Mutating a nanobody against a LytTR-type domain

The site posed a problem of mixed chemistry. Formed largely by strands and their adjoining loops, it placed basic and acidic side chains close together, among nonpolar groups and exposed backbone. A binder had to cover that surface without stranding a charge or a hydrogen-bonding group. The target was an HTH LytTR-type domain-containing protein from Spirosomataceae, possibly represented by a single domain, and the binder was a 116-residue nanobody. Every structure and binding outcome described here came from computation, and none from measurement.

Target sequence: MKSMETIKLGGRMVAQPHDLIALKADMNYTTIIFRNGTRKIVATTLKKLEQRLEPFGFYRTHKNAMVNVDDVKGLVRRGNCVSVTLKNKQQFEVSRRRLEALEVLLQK

Starting nanobody: QVQLQESGGGLVQAGGSLRLSCVASGRVSAPYYNVWFRQAPGKERKFVAAIDEVGTQYAESVKGRFTISRDNAKNTVHLQMNSLKPEDTAVYYCHSDGVGTFDTYWGKGTQVTVSS

A model of the two together, with the target as the first chain:
């Protein structure tokens, strides 16, 4: 269990990756969603956070969203759009380019 | 499905105070997370303050002068702005982040003008 490793989120904020469930880009900021329901906003780009979090089981589903794969409950398809549903019932869009790899990840 | 309406902006002299309000209507869902942003003339929209169920977060430039608070019974968020400076002049926008990337809501903004 890798419970002691921390990553930088931005400013003076650090966190253990398993405390995070999802990240969203919102203009020039990233909103970080914690497992306990807390949200924090940082100036660090989603691209930089992706590089830091990818080794810890995070997947960039969309240019503006990244999720902890351990928290994915399933996929929802609505017309042309596909979204991932997390265990906390939040939904995040999955871009067409990212869908195939995500489906492989979710199959185990 | 959520509408946000800001109020409380206006013209104030440097050193003065204003209290902004943001009322949410429609289907407001948990988790309840609200952010204030501001946009000065010719500048990018910038983070000011945020509140969730656990605590608050402030931009460094406003710490100690601004206070964000929430009245859950009225679905209203307030931004108390004290010791205002001309650099605080901006359109202030209320923002709420609902569920996932599809649920991003913005108010129309309220102008705050701080004269020297």
């Amino acid at each position: 269990m890798k419970s002691m490793e921390t990553i930088k989120l931005g400013g003076r904020m650090v966190a253990q990756p398993h405390d995070l469930i999802a990240l969203k880009a919102d203009m020039n900021y990233t909103t970080i969603i914690f497992r306990n329901g807390t949200r924090k906003i940082v100036a660090t780009t989603l691209k930089k956070l992706e590089q830091r979090l990818e080794p810890f089981g995070f997947y960039r589903t969309h240019k503006n969203a990244m999720v902890n794969v351990d928290d994915v409950k399933g996929l929802v398809r609505r017309g042309n759009c596909v979204s991932v549903t997390l265990k906390n019932k939040q939904q995040f869009e999955v871009s067409r380019r990212r869908l195939e790899a995500l489906e492989v990840l979710l199959q185990k | 499905q959520v509408q946000l309406q800001e109020s409380g902006g206006g013209l104030v002299q440097a050193g003065g105070s204003l209290r902004l309000s943001c009322v949410a209507s429609g289907r407001v869902s948990a988790p309840y997370y609200n952010v204030w942003f501001r946009q000065a003339p010719g500048k990018e929209r910038k983070f000011v303050a945020a509140i969730d169920e656990v605590g608050t977060q402030y931009a460094e430039s406003v710490k100690g002068r601004f206070t964000i608070s929430r009245d859950n019974a009225k679905n209203t968020v307030h931004l108390q702005m004290n010791s205002l400076k001309p650099e605080d002049t901006a359109v202030y926008y209320c923002h709420s982040d609902g569920v996932g990337t599809f649920d991003t809501y913005w108010g129309k903004g309220t102008q705050v003008t701080v004269s020297s």

Numbering ran sequentially along each chain rather than by an antibody scheme. In the starting model, the binder's framework residues Phe37, Arg45, Phe47 and Trp106 covered a patch formed by target Met27, Tyr29 and Ile41. CDR1 and CDR2 met the target around Thr31 and Arg39, while CDR3 reached target Lys24, Asp26 and Gln91 to Glu93. Each design was made from, and compared with, the current lead, initially the starting nanobody.

1. With V99T/T101L, the predicted association with the target improved. In CDR3, Thr101 had touched target Phe92 and made a backbone hydrogen bond with Gln91. Leu101 kept both and also packed against target Lys24, His62 and Ala65, plausibly because its longer nonpolar side chain reached further. Thr99 made a backbone hydrogen bond with target Gln91, which Val99 had only grazed. Credit could not be divided, and both mutations entered the current lead.

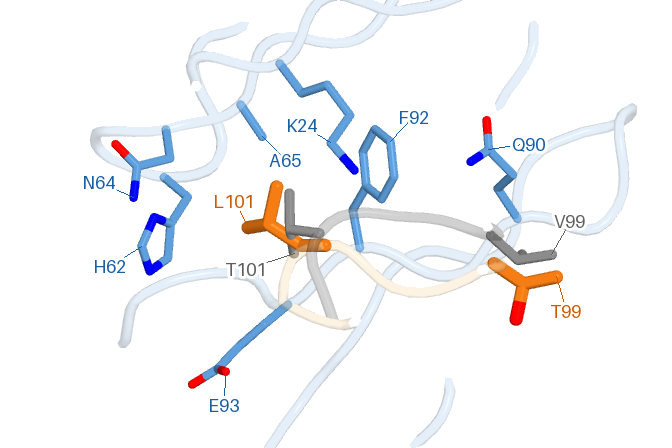
T101L and V99T near target Lys24, His62, Ala65 and Phe92, with old side chains in gray, new ones in orange and target residues in blue. Throughout, dashed lines are the polar contacts of just the one model drawn; the text counts only contacts that most of the models share.

2. As a result of F102G/T104L, predicted affinity decreased. Phe102 in CDR3 had rested on target His62 and Glu93, whereas glycine reached neither, and neighboring Leu101 lost target Lys24 and His62. Leu104 merely brushed target Lys24 and Asp26, where threonine had made no lasting contact. Removing the ring was the likelier cause, and the pair was discarded.

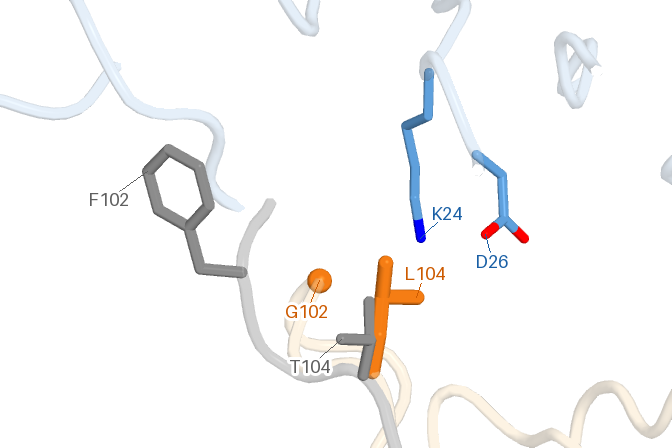
F102G and T104L with target Lys24 and Asp26, the old binder overlaid on the new pose.

3. The predicted effect of L101V/T104G was, in a word, worse. The shorter Val101 gave up leucine's packing and its backbone bond to target Gln91, and framework Phe37 lost target Met27. Position 104 had no stable contact before or after, which pointed to position 101 as the source of the loss.

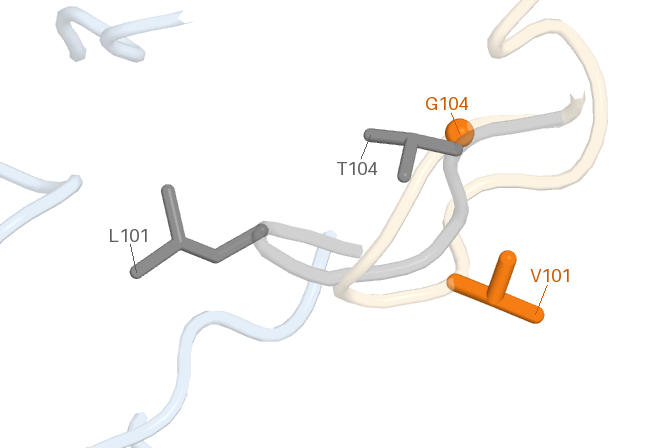
L101V and T104G, the old binder overlaid on the new pose, with no target residue near enough to draw.

4. The L101D/T104A variant underperformed the current lead in modelled binding. Asp101 retained only a marginal contact with target Lys24, and binder Phe102 came away from target His62. A carboxylate is costly to desolvate and probably suited the spot beside target Ala65 and Phe92 poorly. Ala104, like threonine, made no lasting contact.

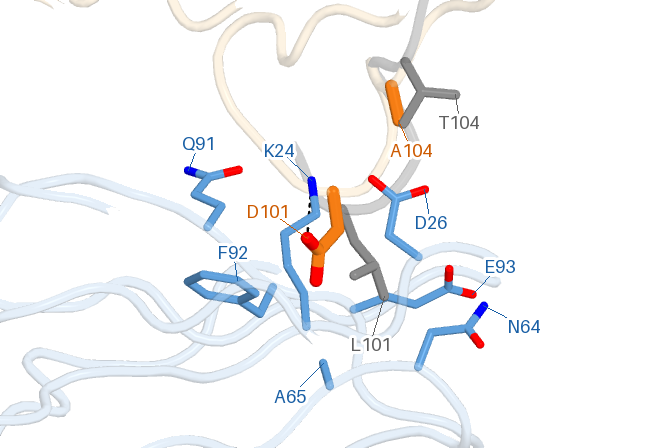
L101D and T104A near target Lys24, Asp26, Ala65 and Phe92.

5. Q57F/G100V was predicted to be strongly unfavorable. Gln57 in CDR2 had lain against target Lys40 and Ile41 and hydrogen-bonded to the Ile41 backbone, which a phenylalanine side chain cannot do. Gly100 had made little contact, but valine may have restricted the CDR3 backbone. The variant could not be placed reliably on the target, so these explanations remained conjecture.

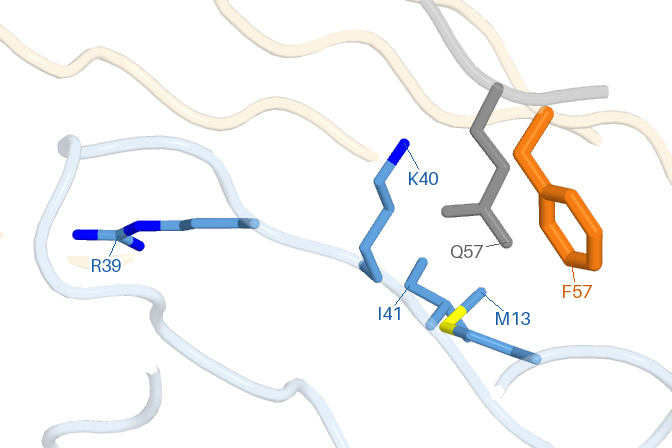
Q57F with target Met13, Arg39, Lys40 and Ile41.

6. The D97E/L101N variant was expected to bind about as well as the current lead. In CDR3, Asp97 had formed salt bridges with target Lys24 and Arg39. Glu97 kept the Arg39 bridge and hydrogen-bonded to target Thr31, but lay near the like charge of Asp26. Asn101 still packed on target Ala65 and Phe92, and added hydrogen bonds to Asn64 and the Glu93 backbone. These bonds may have offset the loss of leucine's other contacts. The current lead was retained.

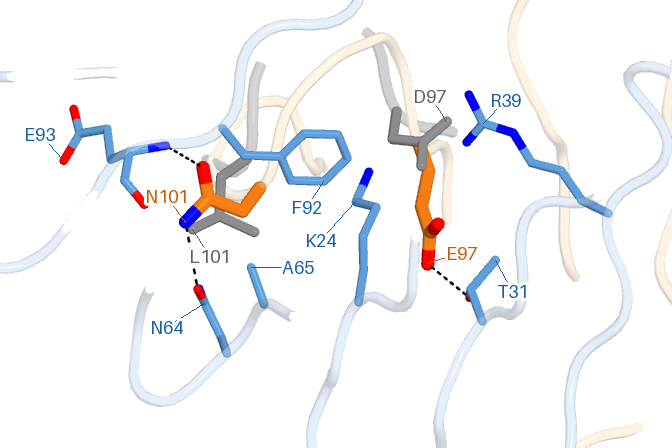
L101N and D97E near target Lys24, Thr31, Arg39, Asn64 and Glu93.

7. With Q57Y/F102Y, the predicted association deteriorated sharply, and no dependable pose emerged. An aromatic ring again replaced the glutamine that bonded to the target's Ile41 backbone, while Tyr102 added a hydroxyl to the ring that had lain on target His62 and Glu93. The resemblance to design 5 cast suspicion on position 57 without clearing position 102.

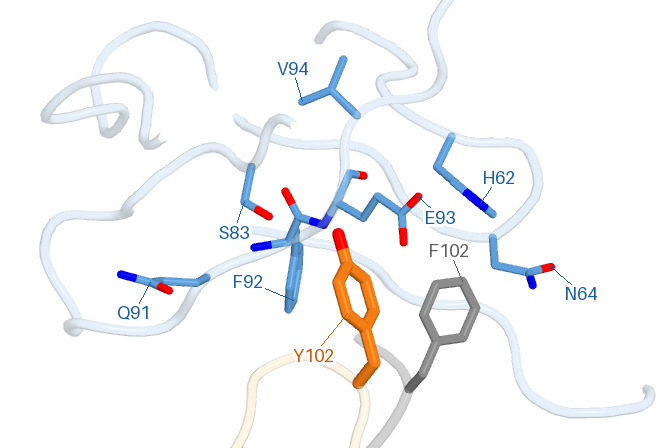
F102Y near target His62, Phe92 and Glu93, the variant overlaid on the earlier design's pose.

8. As a result of Y33F/T104L, predicted affinity increased. Tyr33 in CDR1 had packed on target Thr31 and Arg39, and Phe33 extended this to Lys40 and Ile41, perhaps settling closer without the hydroxyl. Leu104 packed on target Asp26, which threonine had not engaged. The backbones of binder Asp97 and Gly98 gained hydrogen bonds to target Arg39, although Leu101 lost its bond to Gln91. Both mutations were carried forward, their separate contributions unresolved.

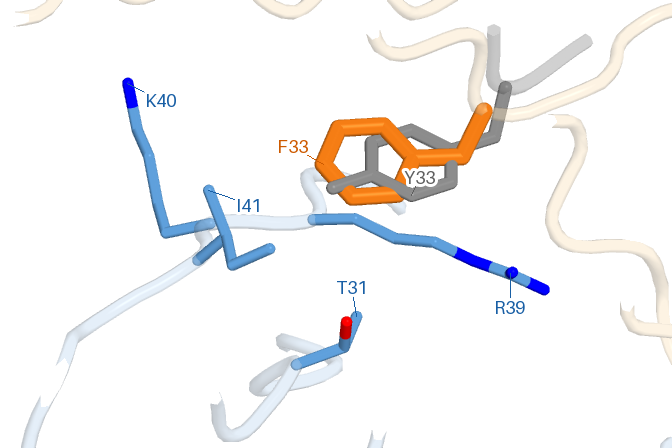
Y33F with target Thr31, Arg39, Lys40 and Ile41.

9. In a word, F33L/L104I was predicted to be worse. Leu33 held on to target Arg39 but lost Thr31, Lys40 and Ile41, while Ile104 packed on target Asp26 as leucine had. The contacts suggested that position 33 needed the breadth of a ring as well as nonpolar character.

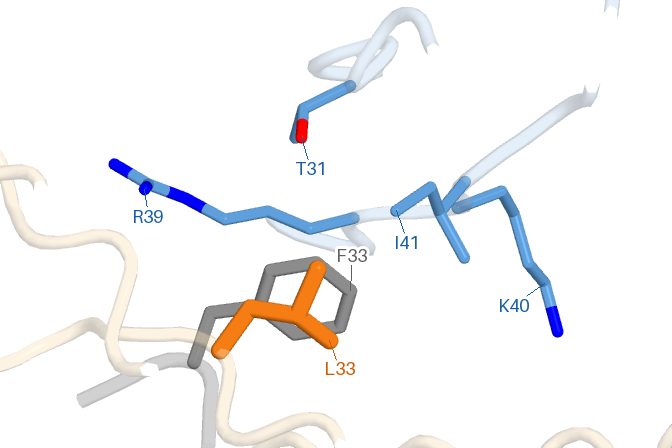
F33L with target Thr31, Arg39, Lys40 and Ile41.

10. The modelled binding of L101T/L104E fell short of the current lead. Thr101 made hydrogen bonds to the backbone of target Gln91 and Glu93 but gave up packing on His62, Asn64 and Ala65. Glu104 placed a negative charge beside target Asp26, and binder His95 lost its packing on that residue. Reduced packing and charge repulsion could each have contributed.

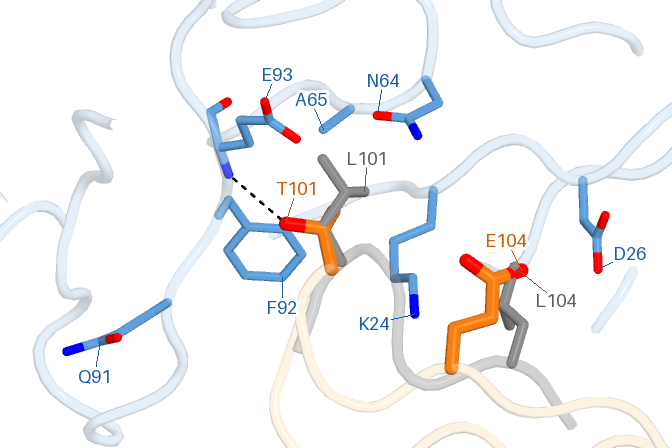
L101T and L104E near target Lys24, Asp26, Gln91 and Phe92.

11. F33A/F102I was strongly unfavorable in the prediction, which yielded no trustworthy pose. The mutations removed the ring that had spanned target Thr31 and Arg39 to Ile41, along with the ring on target His62 and Glu93. Smaller aliphatic side chains presumably could not cover the same surfaces.

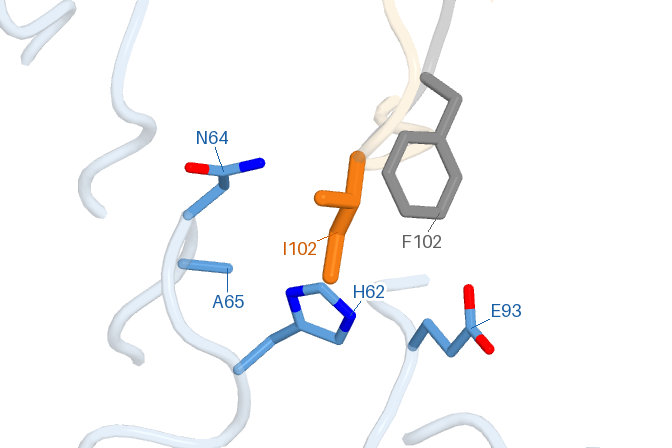
F102I with target His62, Asn64, Ala65 and Glu93.

12. The D52P/L104D variant was expected to bind far less tightly than the current lead. Asp52 in CDR2 had hydrogen-bonded to the backbone of target Arg39, which proline hardly contacted. Asp104 gained a salt bridge with target Lys24 but also sat near Asp26, and binder Leu101 lost target His62 and Asn64. The new salt bridge evidently did not make up for the other changes.

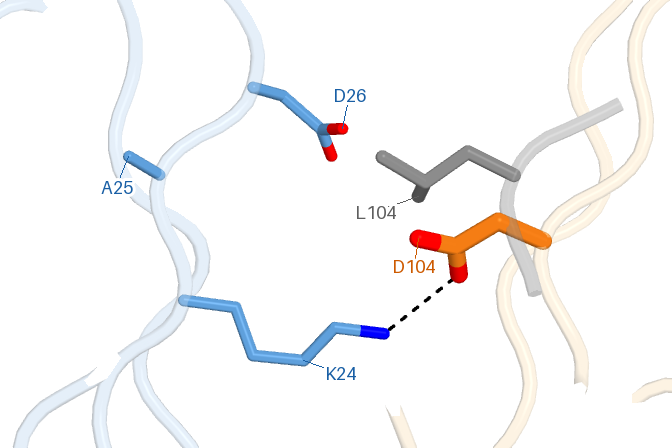
L104D with target Lys24, Ala25 and Asp26.

13. With G98S/L104I, the predicted association weakened. Gly98 in CDR3 had bonded through its backbone to target Arg39, whereas Ser98 made only glancing contacts. Ile104 still packed on target Asp26, but binder His95 lost its packing there and Phe102 left target His62. The loop may have depended on glycine's small size or backbone freedom.

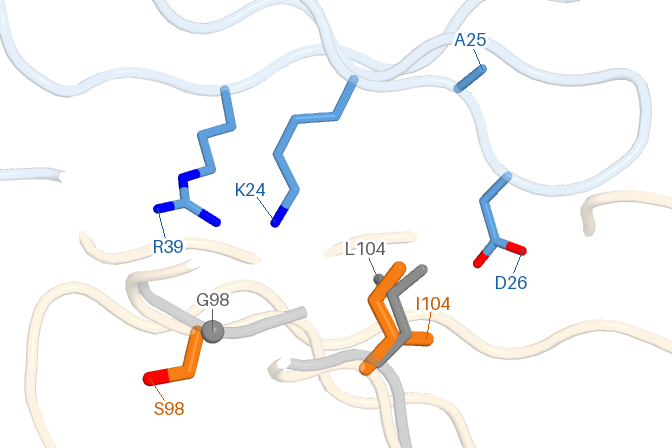
L104I and G98S with target Lys24, Ala25, Asp26 and Arg39.

14. As a result of V54N/D97E, predicted affinity rose. Asn54 in CDR2 hydrogen-bonded to target Thr38, which valine had scarcely reached. Glu97 kept aspartate's salt bridge to target Lys24, its hydrogen bond to Thr31 and its proximity to Asp26. It added packing on Thr31 but lost the bonds to Arg39. Since D97E had also appeared in the neutral design 6, Asn54 was a plausible but unproven source of the gain. Both mutations joined the current lead.

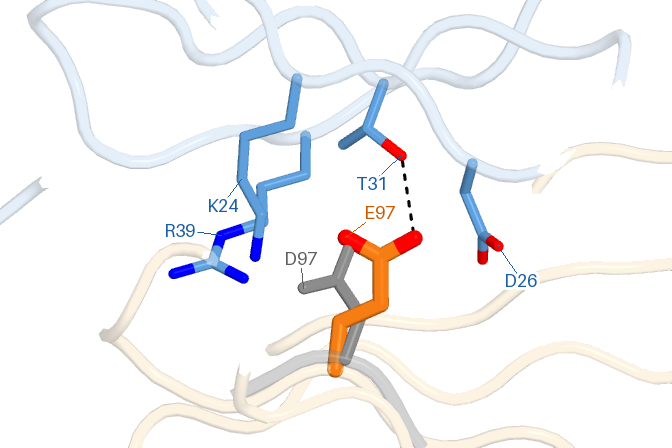
D97E with target Lys24, Asp26, Thr31 and Arg39.

15. Summed up briefly, G98S/L101T was predicted to be much worse. Neither new residue kept a stable contact, so glycine's bond to target Arg39 and leucine's packing around target Ala65 and Phe92 both vanished. Binder Glu97 gained a salt bridge to Arg39, but Phe33 and Phe37 lost some packing, suggesting that the disturbance spread beyond CDR3.

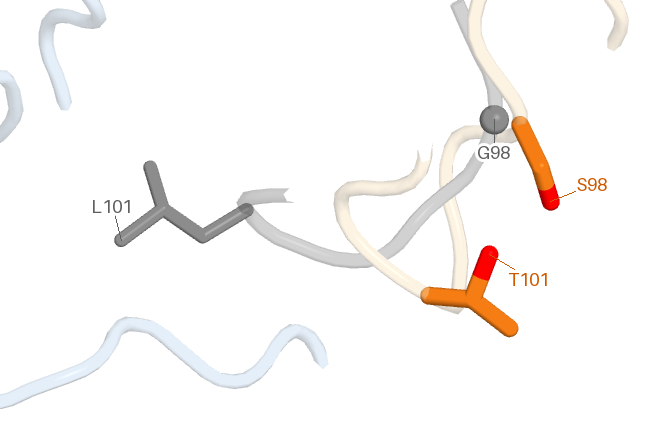
L101T and G98S, the old binder overlaid on the new pose, with no target residue close enough to show.

16. The G98S/G100W variant greatly underperformed the current lead in modelled binding. The backbones of Gly98 and Gly100 had bonded to target Arg39 and Lys24, respectively, and neither replacement held any lasting contact. Binder Phe33 also lost target Lys40 and Ile41. Added side chains probably kept the loop from lying as close to the target.

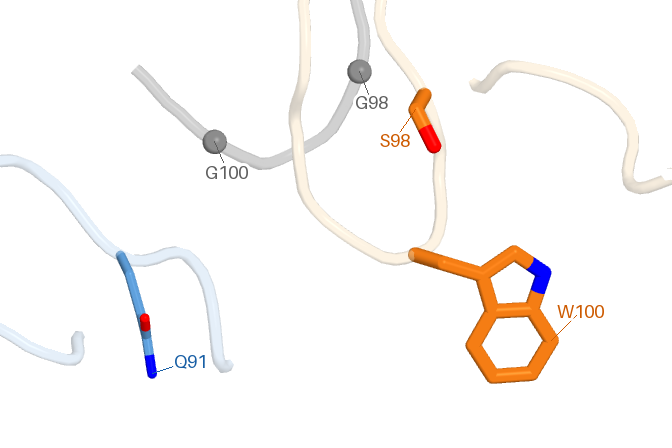
G98S and G100W with target Gln91.

17. G98D/L104I was predicted to be highly unfavorable. Although target Arg39 offered an opposite charge, Asp98 formed no stable contact and forfeited glycine's backbone bond. Ile104 only grazed target Lys24 and Asp26, and binder Glu97 lost its hydrogen bond to target Thr31. Backbone fit appeared to matter more than charge at position 98.

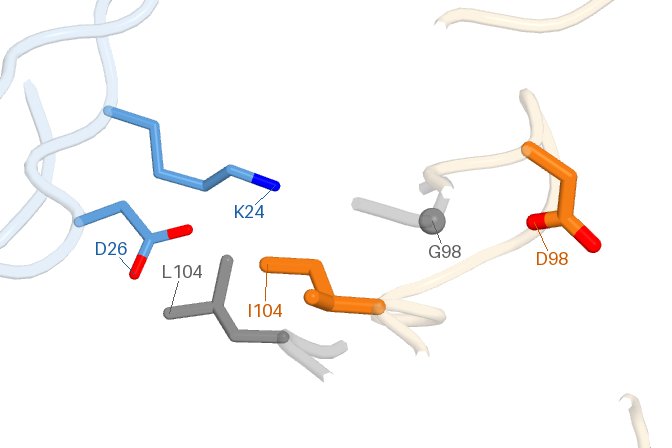
L104I and G98D with target Lys24 and Asp26.

18. The L101I/L104H variant was expected to bind much more weakly than the current lead. Of leucine's packing partners on the target, Ile101 kept only Phe92, and His104 lost the packing on Asp26. Isoleucine matches leucine in size but branches nearer the backbone, like valine and threonine, so shape was a likely factor at position 101.

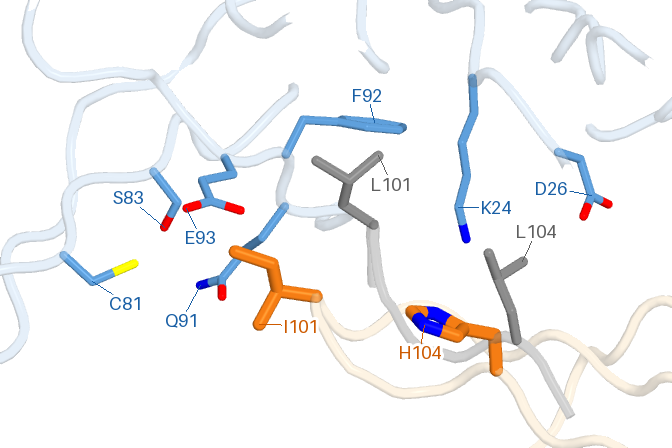
L101I and L104H near target Lys24, Asp26, Gln91 and Phe92.

19. With H95Q/L101D, the predicted association deteriorated greatly and the binder shifted on the target. Gln95 in CDR3 did not reproduce histidine's hydrogen bond to target Asp26, and Asp101 made no lasting contact. Binder Phe102 found new contacts with target Lys24 and Phe92, apparently too little to compensate.

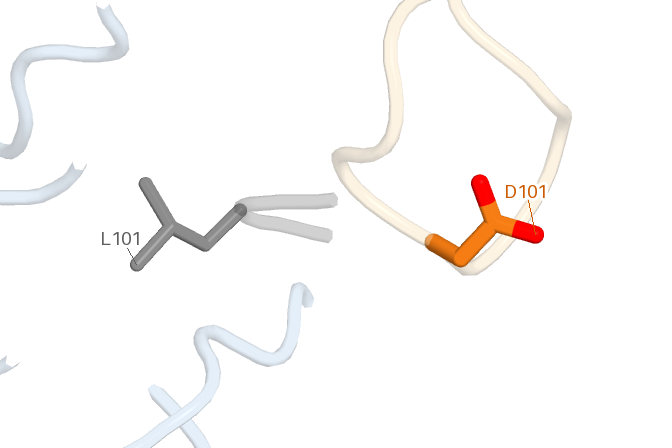
L101D, the old binder overlaid on the new pose, with no target residue within drawing range.

Design 14 was the best overall and carried Y33F/V54N/D97E/V99T/T101L/T104L. It was predicted to bind far better than the starting nanobody, and its interface was modelled with confidence.

Final nanobody: QVQLQESGGGLVQAGGSLRLSCVASGRVSAPYFNVWFRQAPGKERKFVAAIDENGTQYAESVKGRFTISRDNAKNTVHLQMNSLKPEDTAVYYCHSEGTGLFDLYWGKGTQVTVSS

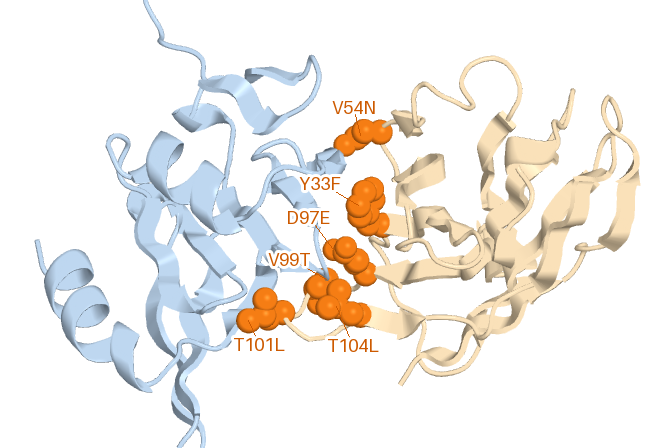
The final complex, with the target in pale blue, the binder in pale orange and side chains that differ from the start as orange spheres.

Because mutations always came in pairs, the preferences at single positions were inferences. The predictions favored a binder that combined well-shaped nonpolar side chains with hydrogen bonds to the target's backbone. Phe33 spanned target Thr31 and Arg39 to Ile41, and Phe102 covered target His62 and Glu93. Leu101 packed among target Lys24, His62, Asn64, Ala65 and Phe92, where asparagine was the only replacement to appear in a design that held its ground. Leu104 gave an uncharged contact with target Asp26. Framework Phe37, Arg45, Phe47 and Trp106 covered target Met27, Tyr29 and Ile41, but were never varied.

On the polar side, the predictions favored Asp52 and Gln57 against the backbone of target Arg39 and Ile41, Asn54 at target Thr38, His95 at target Asp26, and an acidic residue at position 97 paired with target Lys24. Gly98, Thr99 and Gly100 bonded through their backbones to target Arg39, Gln90 and Lys24. The predictions disfavored designs that replaced either glycine, removed the ring at 33 or 102, put a ring at 57 or proline at 52, placed aspartate or a beta-branched residue at 101, or brought an acid at 104 next to target Asp26.